Fitting a nanobody to a DUF3572 family protein

How do you grip a helical surface where small and oily side chains sit among charged ones? A binder has to cover the nonpolar patches closely without leaving a charge buried and unpaired. That is the problem posed by our target, a DUF3572 family protein from an unclassified Methylobacterium.

The target sequence is MNRKSLQDDGSTRATAADHNLAVDVLGWMVADEDRLFPFLNATGLSPEDVRASLSDPAFLVGVLDHVMGDEPVLLACAQGLDIKPERIAAAWRRLSPQQSDEF

Our starting nanobody is DVQLVESGGGLVQAGGSLGLSCAASGTTFSILYVGWYRQAPGKQREMVATSWDEDILRYADSAKGRFTISRDNAKNTVYLQMNSLKPEDTAVYYCNYVLEDPDEGIESYWGQGTQVTVSS

This is the structural model for those sequences.
């Protein structure tokens, strides 16, 4: 069934690898102010919130939500992390608490 | 006001090792994140290794098990130890510092890059 995702890692459950990928996406975003500031503006978060939220799953889902909402950003991020964009999408689906019910 | 100086690049045979360093000078208020990126000809710059607050270290899949990032906050220097080098590691390596500035917010700084060439 298509709910098993695009087969990036073949799992439907979030893993430590998904969390770590979200951290890498955040790292890519903070390295470029042109990517970071639209994210902060869209979410209302302050720069100080970025440091405090590295271990916060809800913050990291929000980072992935932002990237997933803009295909050019998603593709650029995948290139910057040297991964397939499907791997980001799969992590986003597994980490999002509402994704499995509304897919 | 912040200057980054990378060093340690060069030519090495496959299987060899290189150590890169990146020293930041100037006013560095609070370091949020430091990292190493690389750019091979015809490719976009890609993440290699990153460090958040010394406790959170991340590596690209291509670097895991071979590369080690470390930092010396007292010297404002970040290091990348690269072992078991492969020709596909050939690239210009850039260091990146992201700082929290009281007046300017978050600012990202990049070094000028150091060439690493791995021959077969």
């Amino acid at each position: 069934m298509n709910r098993k995702s695009l087969q990036d890692d073949g799992s439907t459950r979030a893993t430590a690898a998904d969390h770590n990928l979200a951290v890498d996406v955040l790292g890519w975003m903070v390295a470029d102010e042109d990517r970071l500031f639209p994210f902060l503006n869209a979410t209302g978060l302050s720069p100080e919130d970025v440091r405090a939220s590295l271990s916060d799953p809800a913050f990291l889902v929000g980072v992935l939500d932002h990237v997933m909402g803009d295909e050019p950003v998603l593709l650029a991020c995948a290139q910057g992390l040297d991964i397939k964009p499907e791997r980001i999408a799969a992590a986003w689906r597994r980490l999002s608490p509402q994704q499995s019910d509304e897919f | 006001d912040v200057q980054l100086v990378e060093s340690g690049g060069g030519l090495v045979q496959a299987g060899g090792s290189l150590g890169l360093s990146c020293a930041a000078s100037g006013t560095t208020f609070s370091i949020l994140y430091v990292g190493w990126y690389r750019q091979a000809p015809g490719k976009q710059r890609e993440m290699v290794a990153t460090s958040w607050d010394e406790d959170i270290l991340r590596y690209a899949d291509s670097a895991k098990g071979r590369f080690t990032i470390s930092r010396d906050n007292a010297k404002n220097t970040v290091y990348l130890q690269m072992n078991s080098l492969k020709p596909e590691d050939t690239a210009v390596y850039y260091c990146n510092y992201v700082l929290e500035d009281p007046d300017e917010g978050i600012e990202s700084y990049w070094g000028q890059g150091t060439q690493v060439t791995v021959s077969s």

All the structures are computed models, and the binding outcomes are predictions drawn from them. Residues are numbered sequentially along each chain, without an antibody scheme. Each design is built on, and compared with, the best so far, which we call the reference. Replacements are always in the binder.

We begin with Asp53 to Pro in CDR2 and Ser108 to Ala in CDR3. Owing to this pair, the complex is predicted to strengthen. Proline trades a salt bridge with target Arg51 for packing against it. Alanine gives up serine's hydrogen bonds to target Ala31 and Glu33 but still rests on Ala31. Nonpolar fit may outweigh those polar links, though we cannot apportion the credit. Both replacements enter the reference.

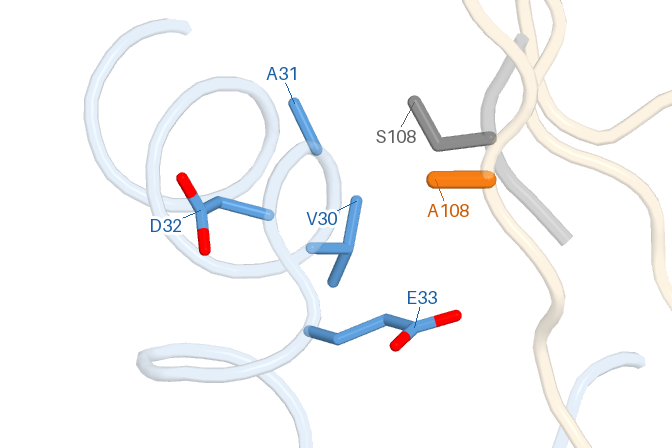
Ser108 to Ala near target Ala31 and Glu33, with the old side chain gray, the new one orange and target residues blue. Dashes in these pictures mark polar contacts in a single prediction; the text counts only contacts that most of the models share.

Next come Leu32 to Ile in CDR1, with Asn96 to Gln and Ala108 to Arg in CDR3. Predicted affinity falls far below the reference. No reliable pose emerges, so we can only speculate that arginine is too large for alanine's place against target Ala31.

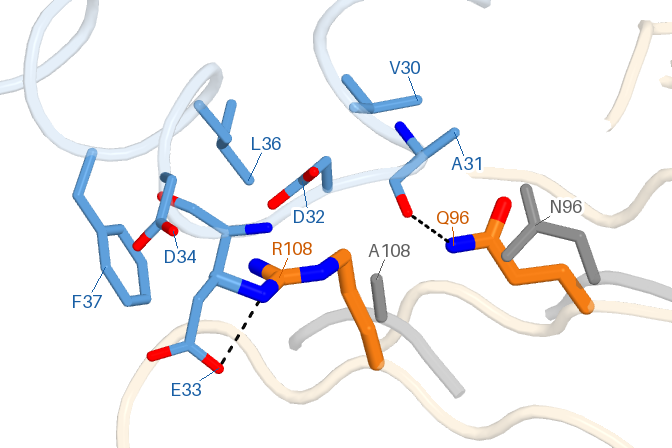
Ala108 to Arg and Asn96 to Gln, with target Val30, Ala31 and Glu33.

Tyr33 to Leu, alone in CDR1, seems to enhance affinity in the model. Tyrosine packs on target Gly27 and hydrogen-bonds to its backbone; leucine keeps only the packing. Meanwhile binder Pro53 reaches target Leu54, and binder Glu100 regains a salt bridge with target Arg51. Perhaps the smaller side chain lets its neighbors settle. We carry Leu33 forward.

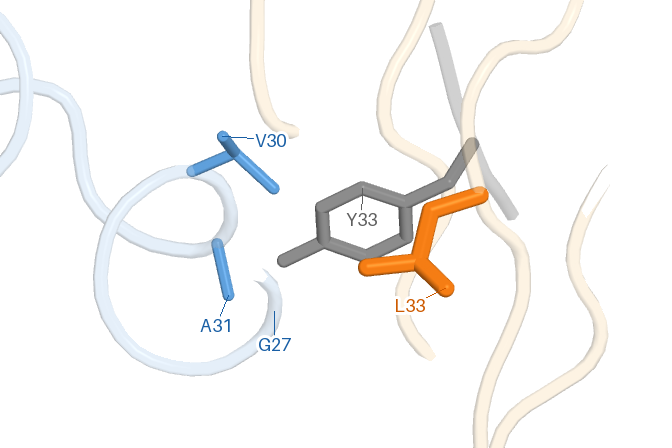
Tyr33 to Leu beside target Gly27, Val30 and Ala31.

With Ile31 to Val and Leu33 to Ser, both in CDR1, the variant is expected to bind about as well as the reference. Position 31 loses its backbone hydrogen bond to target Arg51, and serine leaves target Gly27, just grazing Val30. The contacts do not explain this tolerance. The reference stays.

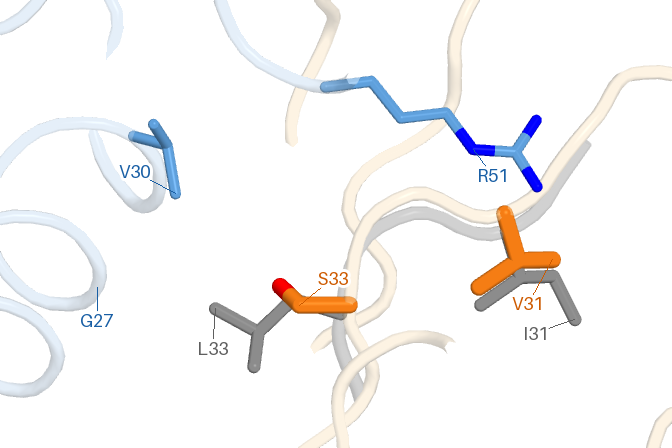
Leu33 to Ser and Ile31 to Val, with target Gly27, Val30 and Arg51.

According to the structural model, Val98 to Ala, Glu104 to Asp and Glu107 to Lys, all in CDR3, together increase binding. Alanine mostly withdraws from target Val30, while binder Leu33 packs there, Asn96 meets target Ala31, and Ala108 gains a backbone hydrogen bond to target Glu33. Asp104 and Lys107 only skim the target, although lysine's charge may suit nearby Glu33. All three are retained.

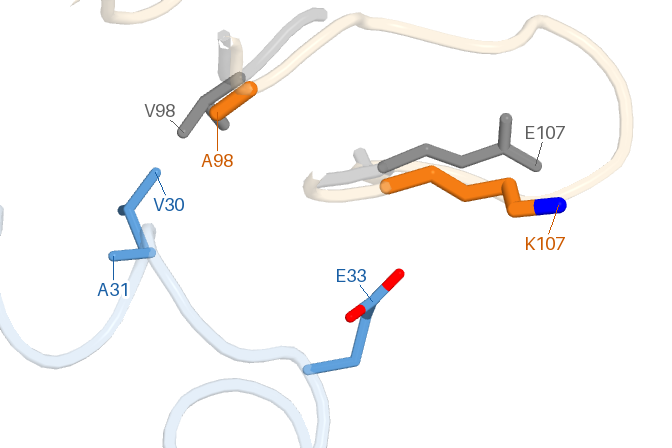
Val98 to Ala and Glu107 to Lys near target Val30, Ala31 and Glu33.

Now take Arg58 to Lys in CDR2 and Asn96 to Pro in CDR3. With these, the modeled complex weakens sharply. Arginine packs on target Asn20 and Asp24 and forms a salt bridge with Asp24. Lysine, despite the same charge, turns to Asn20 and Val23 and loses that bridge. Proline also loses target Ala31, so either could be responsible.

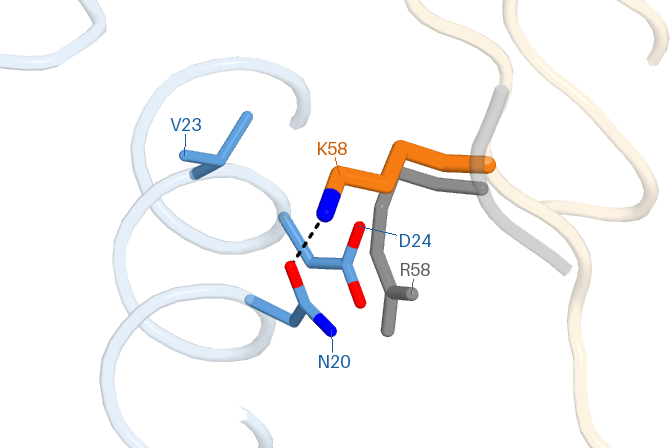
Arg58 to Lys among target Asn20, Val23 and Asp24.

For Pro53 to Asp, Ala98 to Val and Ala108 to Gly, the prediction is a decline from the reference. Aspartate recovers its salt bridge with target Arg51 but gives up Leu54, and valine returns to Val30. Glycine loses the packing on target Ala31 and the hydrogen bond to Glu33. The restored contacts apparently cannot cover the losses.

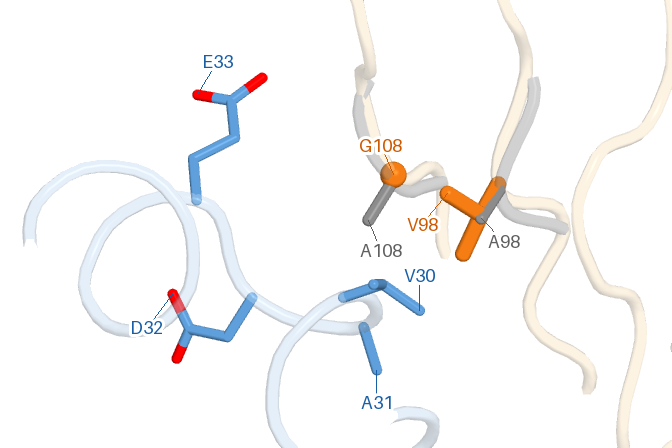
Ala108 to Gly and Ala98 to Val, with target Val30, Ala31 and Glu33.

Trp52 to Tyr in CDR2 with Glu100 to Leu in CDR3 seems to diminish predicted affinity greatly. Tryptophan spreads across target Val23, Leu26, Gly27 and Leu54. Tyrosine adds hydrogen bonds to the target backbone but abandons both leucines, plausibly a poor exchange on an oily patch. Leu100 packs on target Pro47 and Arg51, but cannot keep glutamate's salt bridge.

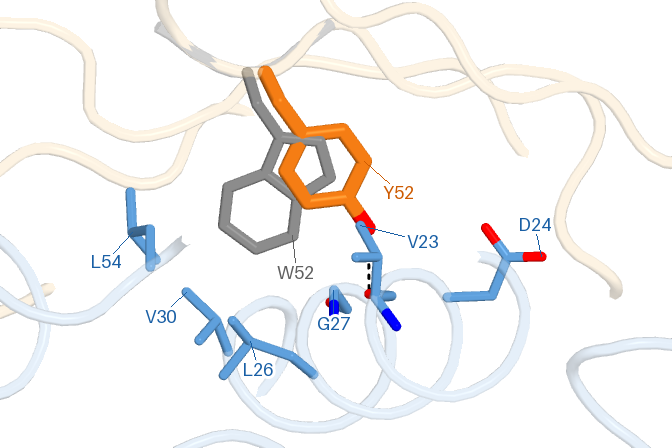
Trp52 to Tyr against target Val23, Leu26, Gly27 and Leu54.

The design with Arg58 to Gln and Glu100 to Tyr is predicted to be a far worse binder than the reference. Its pose is too uncertain to read, but neutral side chains cannot preserve the salt bridges to target Asp24 and Arg51.

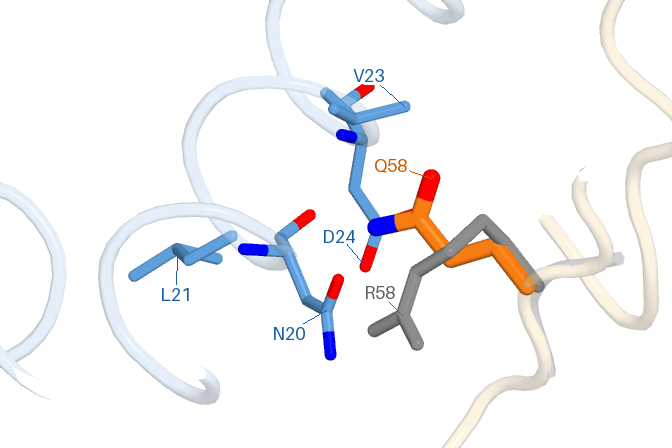
Arg58 to Gln, overlaid on the earlier design's pose, near target Asn20, Val23 and Asp24.

According to the model, Arg58 to Lys with Ala108 to Ile greatly decreases binding. The nanobody finds no dependable placement. Lysine may again miss target Asp24, and branched isoleucine may crowd target Ala31.

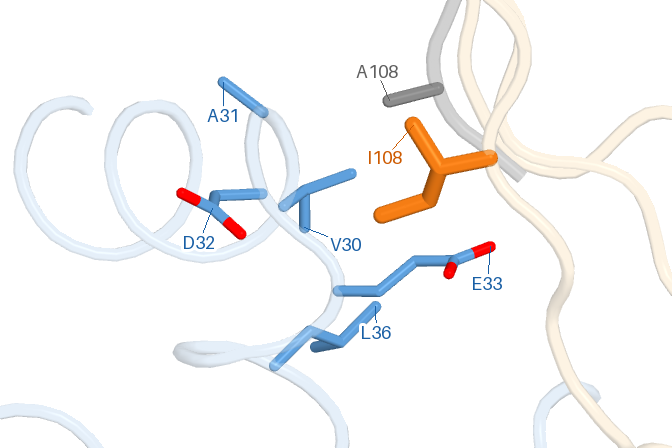
Ala108 to Ile beside target Val30, Ala31 and Glu33.

Owing to Ile106 to Gly and Lys107 to Arg in CDR3, the computed complex becomes much weaker. Isoleucine lies against target Leu36, Pro47 and Val50, a nonpolar patch that glycine scarcely reaches. Arginine, like lysine, only brushes target Glu33, so lost packing and a looser loop are the likelier causes.

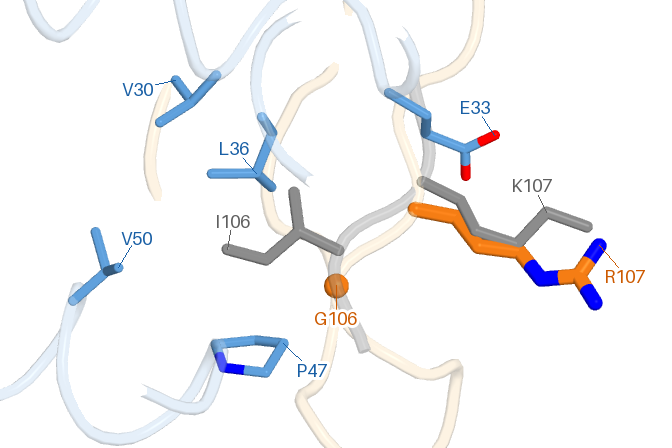
Ile106 to Gly and Lys107 to Arg, with target Glu33, Leu36, Pro47 and Val50.

For Arg58 to Phe and Asp104 to Arg, computed affinity shows a steep decline. There is no trustworthy pose. Asp104 hardly meets the target in the reference, so suspicion falls on phenylalanine, which offers no charge to target Asp24.

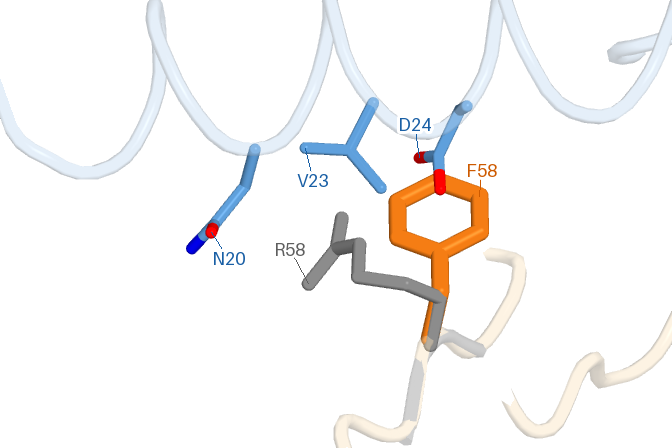
Arg58 to Phe, overlaid on the earlier design's pose, beside target Asn20, Val23 and Asp24.

Trp52 to Phe, Arg58 to Ser and Ala108 to Ile together seem to cut modeled affinity severely. The pose is unresolved. A smaller ring on the target's leucines, no partner for its Asp24 and extra bulk at its Ala31 could each contribute.

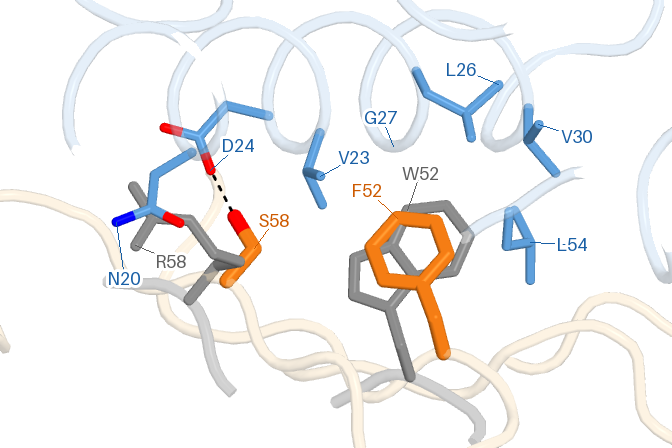
Trp52 to Phe and Arg58 to Ser, with target Asp24, Leu26, Gly27 and Leu54.

The Ile106 to Phe variant is predicted to be about as good a binder as the reference. The ring keeps target Leu36 and Pro47, leaves Val50, and reaches Val30, Glu33 and Phe37. Elsewhere, binder Glu100 loses target Arg51 and binder Pro53 loses target Leu54, which may offset the wider coverage. We keep isoleucine.

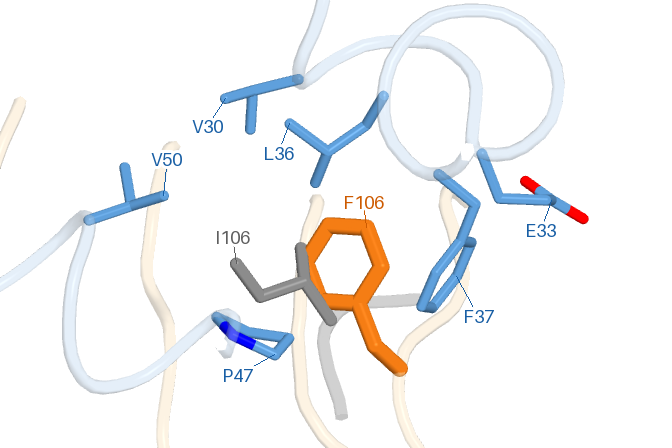
Ile106 to Phe among target Val30, Leu36, Phe37, Pro47 and Val50.

In the structural model, Trp52 to Tyr, Glu100 to Leu and Asp104 to Val decrease binding substantially. Tyrosine again misses target Leu26 and Leu54, and leucine touches Arg51 without a salt bridge. Val104 makes no lasting contact and does not rescue the pair we saw earlier.

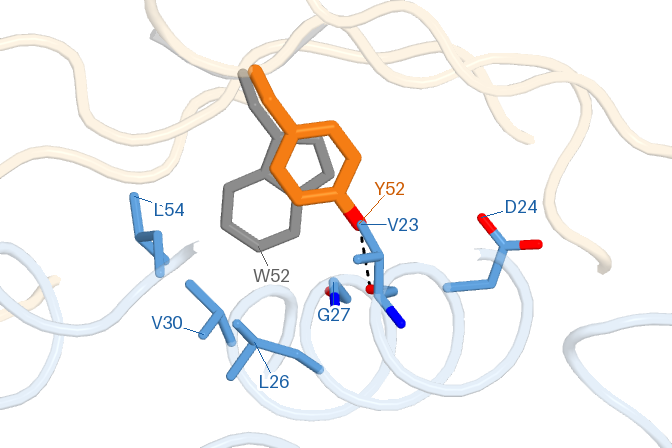
Trp52 to Tyr, with target Val23, Leu26, Gly27 and Leu54.

With Ser30 to Trp in CDR1 and Arg58 to Gln, the complex is expected to weaken greatly. Tryptophan packs on target Arg51, which serine only grazes, but binder Ile31 loses its backbone hydrogen bond there. Glutamine touches target Val23 and Asp24 without a salt bridge, suggesting that contact alone does not substitute for charge pairing.

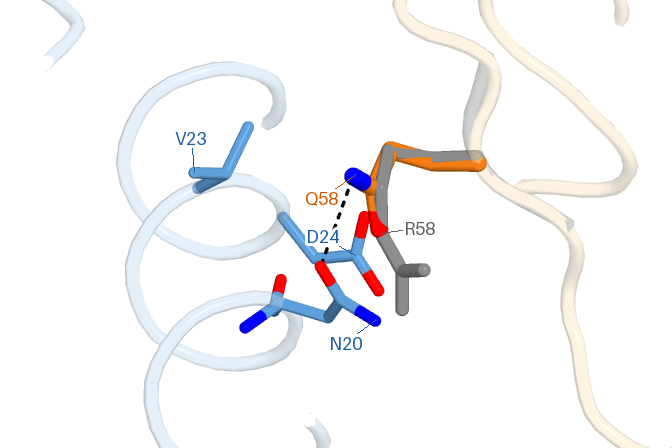
Arg58 to Gln near target Asn20, Val23 and Asp24.

For Leu32 to Arg in CDR1 and Ala98 to Arg in CDR3, predicted affinity drops far below the reference. No credible pose forms. Both positions lie by target Val30, probably a poor home for long, charged side chains, and Arg32 might also repel target Arg51.

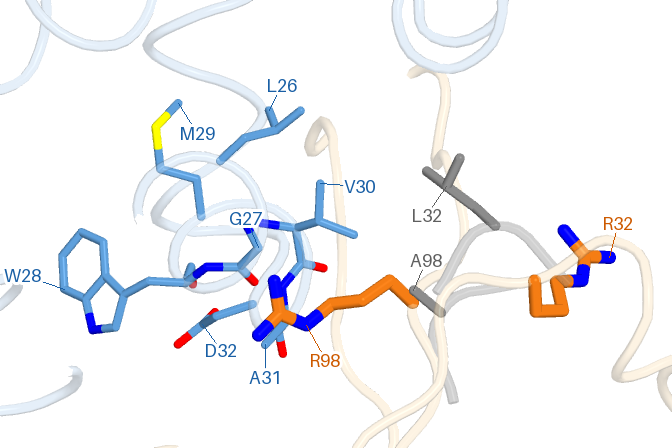
Leu32 to Arg and Ala98 to Arg, overlaid on the earlier design's pose, near target Gly27, Val30 and Ala31.

The best design is therefore the fifth, carrying the new residues Leu33, Pro53, Ala98, Asp104, Lys107 and Ala108. It has a confidently modeled interface and is predicted to bind far better than the starting nanobody.

Its sequence is DVQLVESGGGLVQAGGSLGLSCAASGTTFSILLVGWYRQAPGKQREMVATSWPEDILRYADSAKGRFTISRDNAKNTVYLQMNSLKPEDTAVYYCNYALEDPDDGIKAYWGQGTQVTVSS

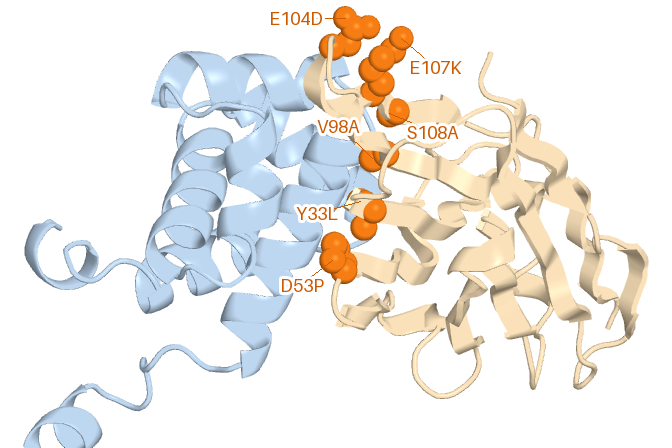
The final complex, with the target pale blue, the binder pale orange and side chains that differ from the start as orange spheres.

So what does this target want? The predictions favor a broad tryptophan at binder position 52, over target Val23, Leu26, Gly27 and Leu54, and arginine at 58, paired with target Asp24. Every design replacing either fares far worse, though always with other replacements alongside. They also favor a substantial hydrophobe at 106, isoleucine or phenylalanine, against target Leu36 and Pro47.

Around target Gly27, Val30 and Ala31, modest side chains do well: leucine rather than tyrosine at binder position 33, and alanine at 98 and 108. Binder Pro53 and Glu100 meet target Arg51, although the salt bridge appears dispensable in some designs. The framework helps too, with Met47 hydrogen-bonding to target Gly80, Asp61 pairing with target Arg87, and Trp110 on target Ala31.

The predictions argue against bulk or glycine at binder position 108, glycine at 106, and arginines crowded against target Val30. Above all, they discourage trading close nonpolar packing for extra polar contacts.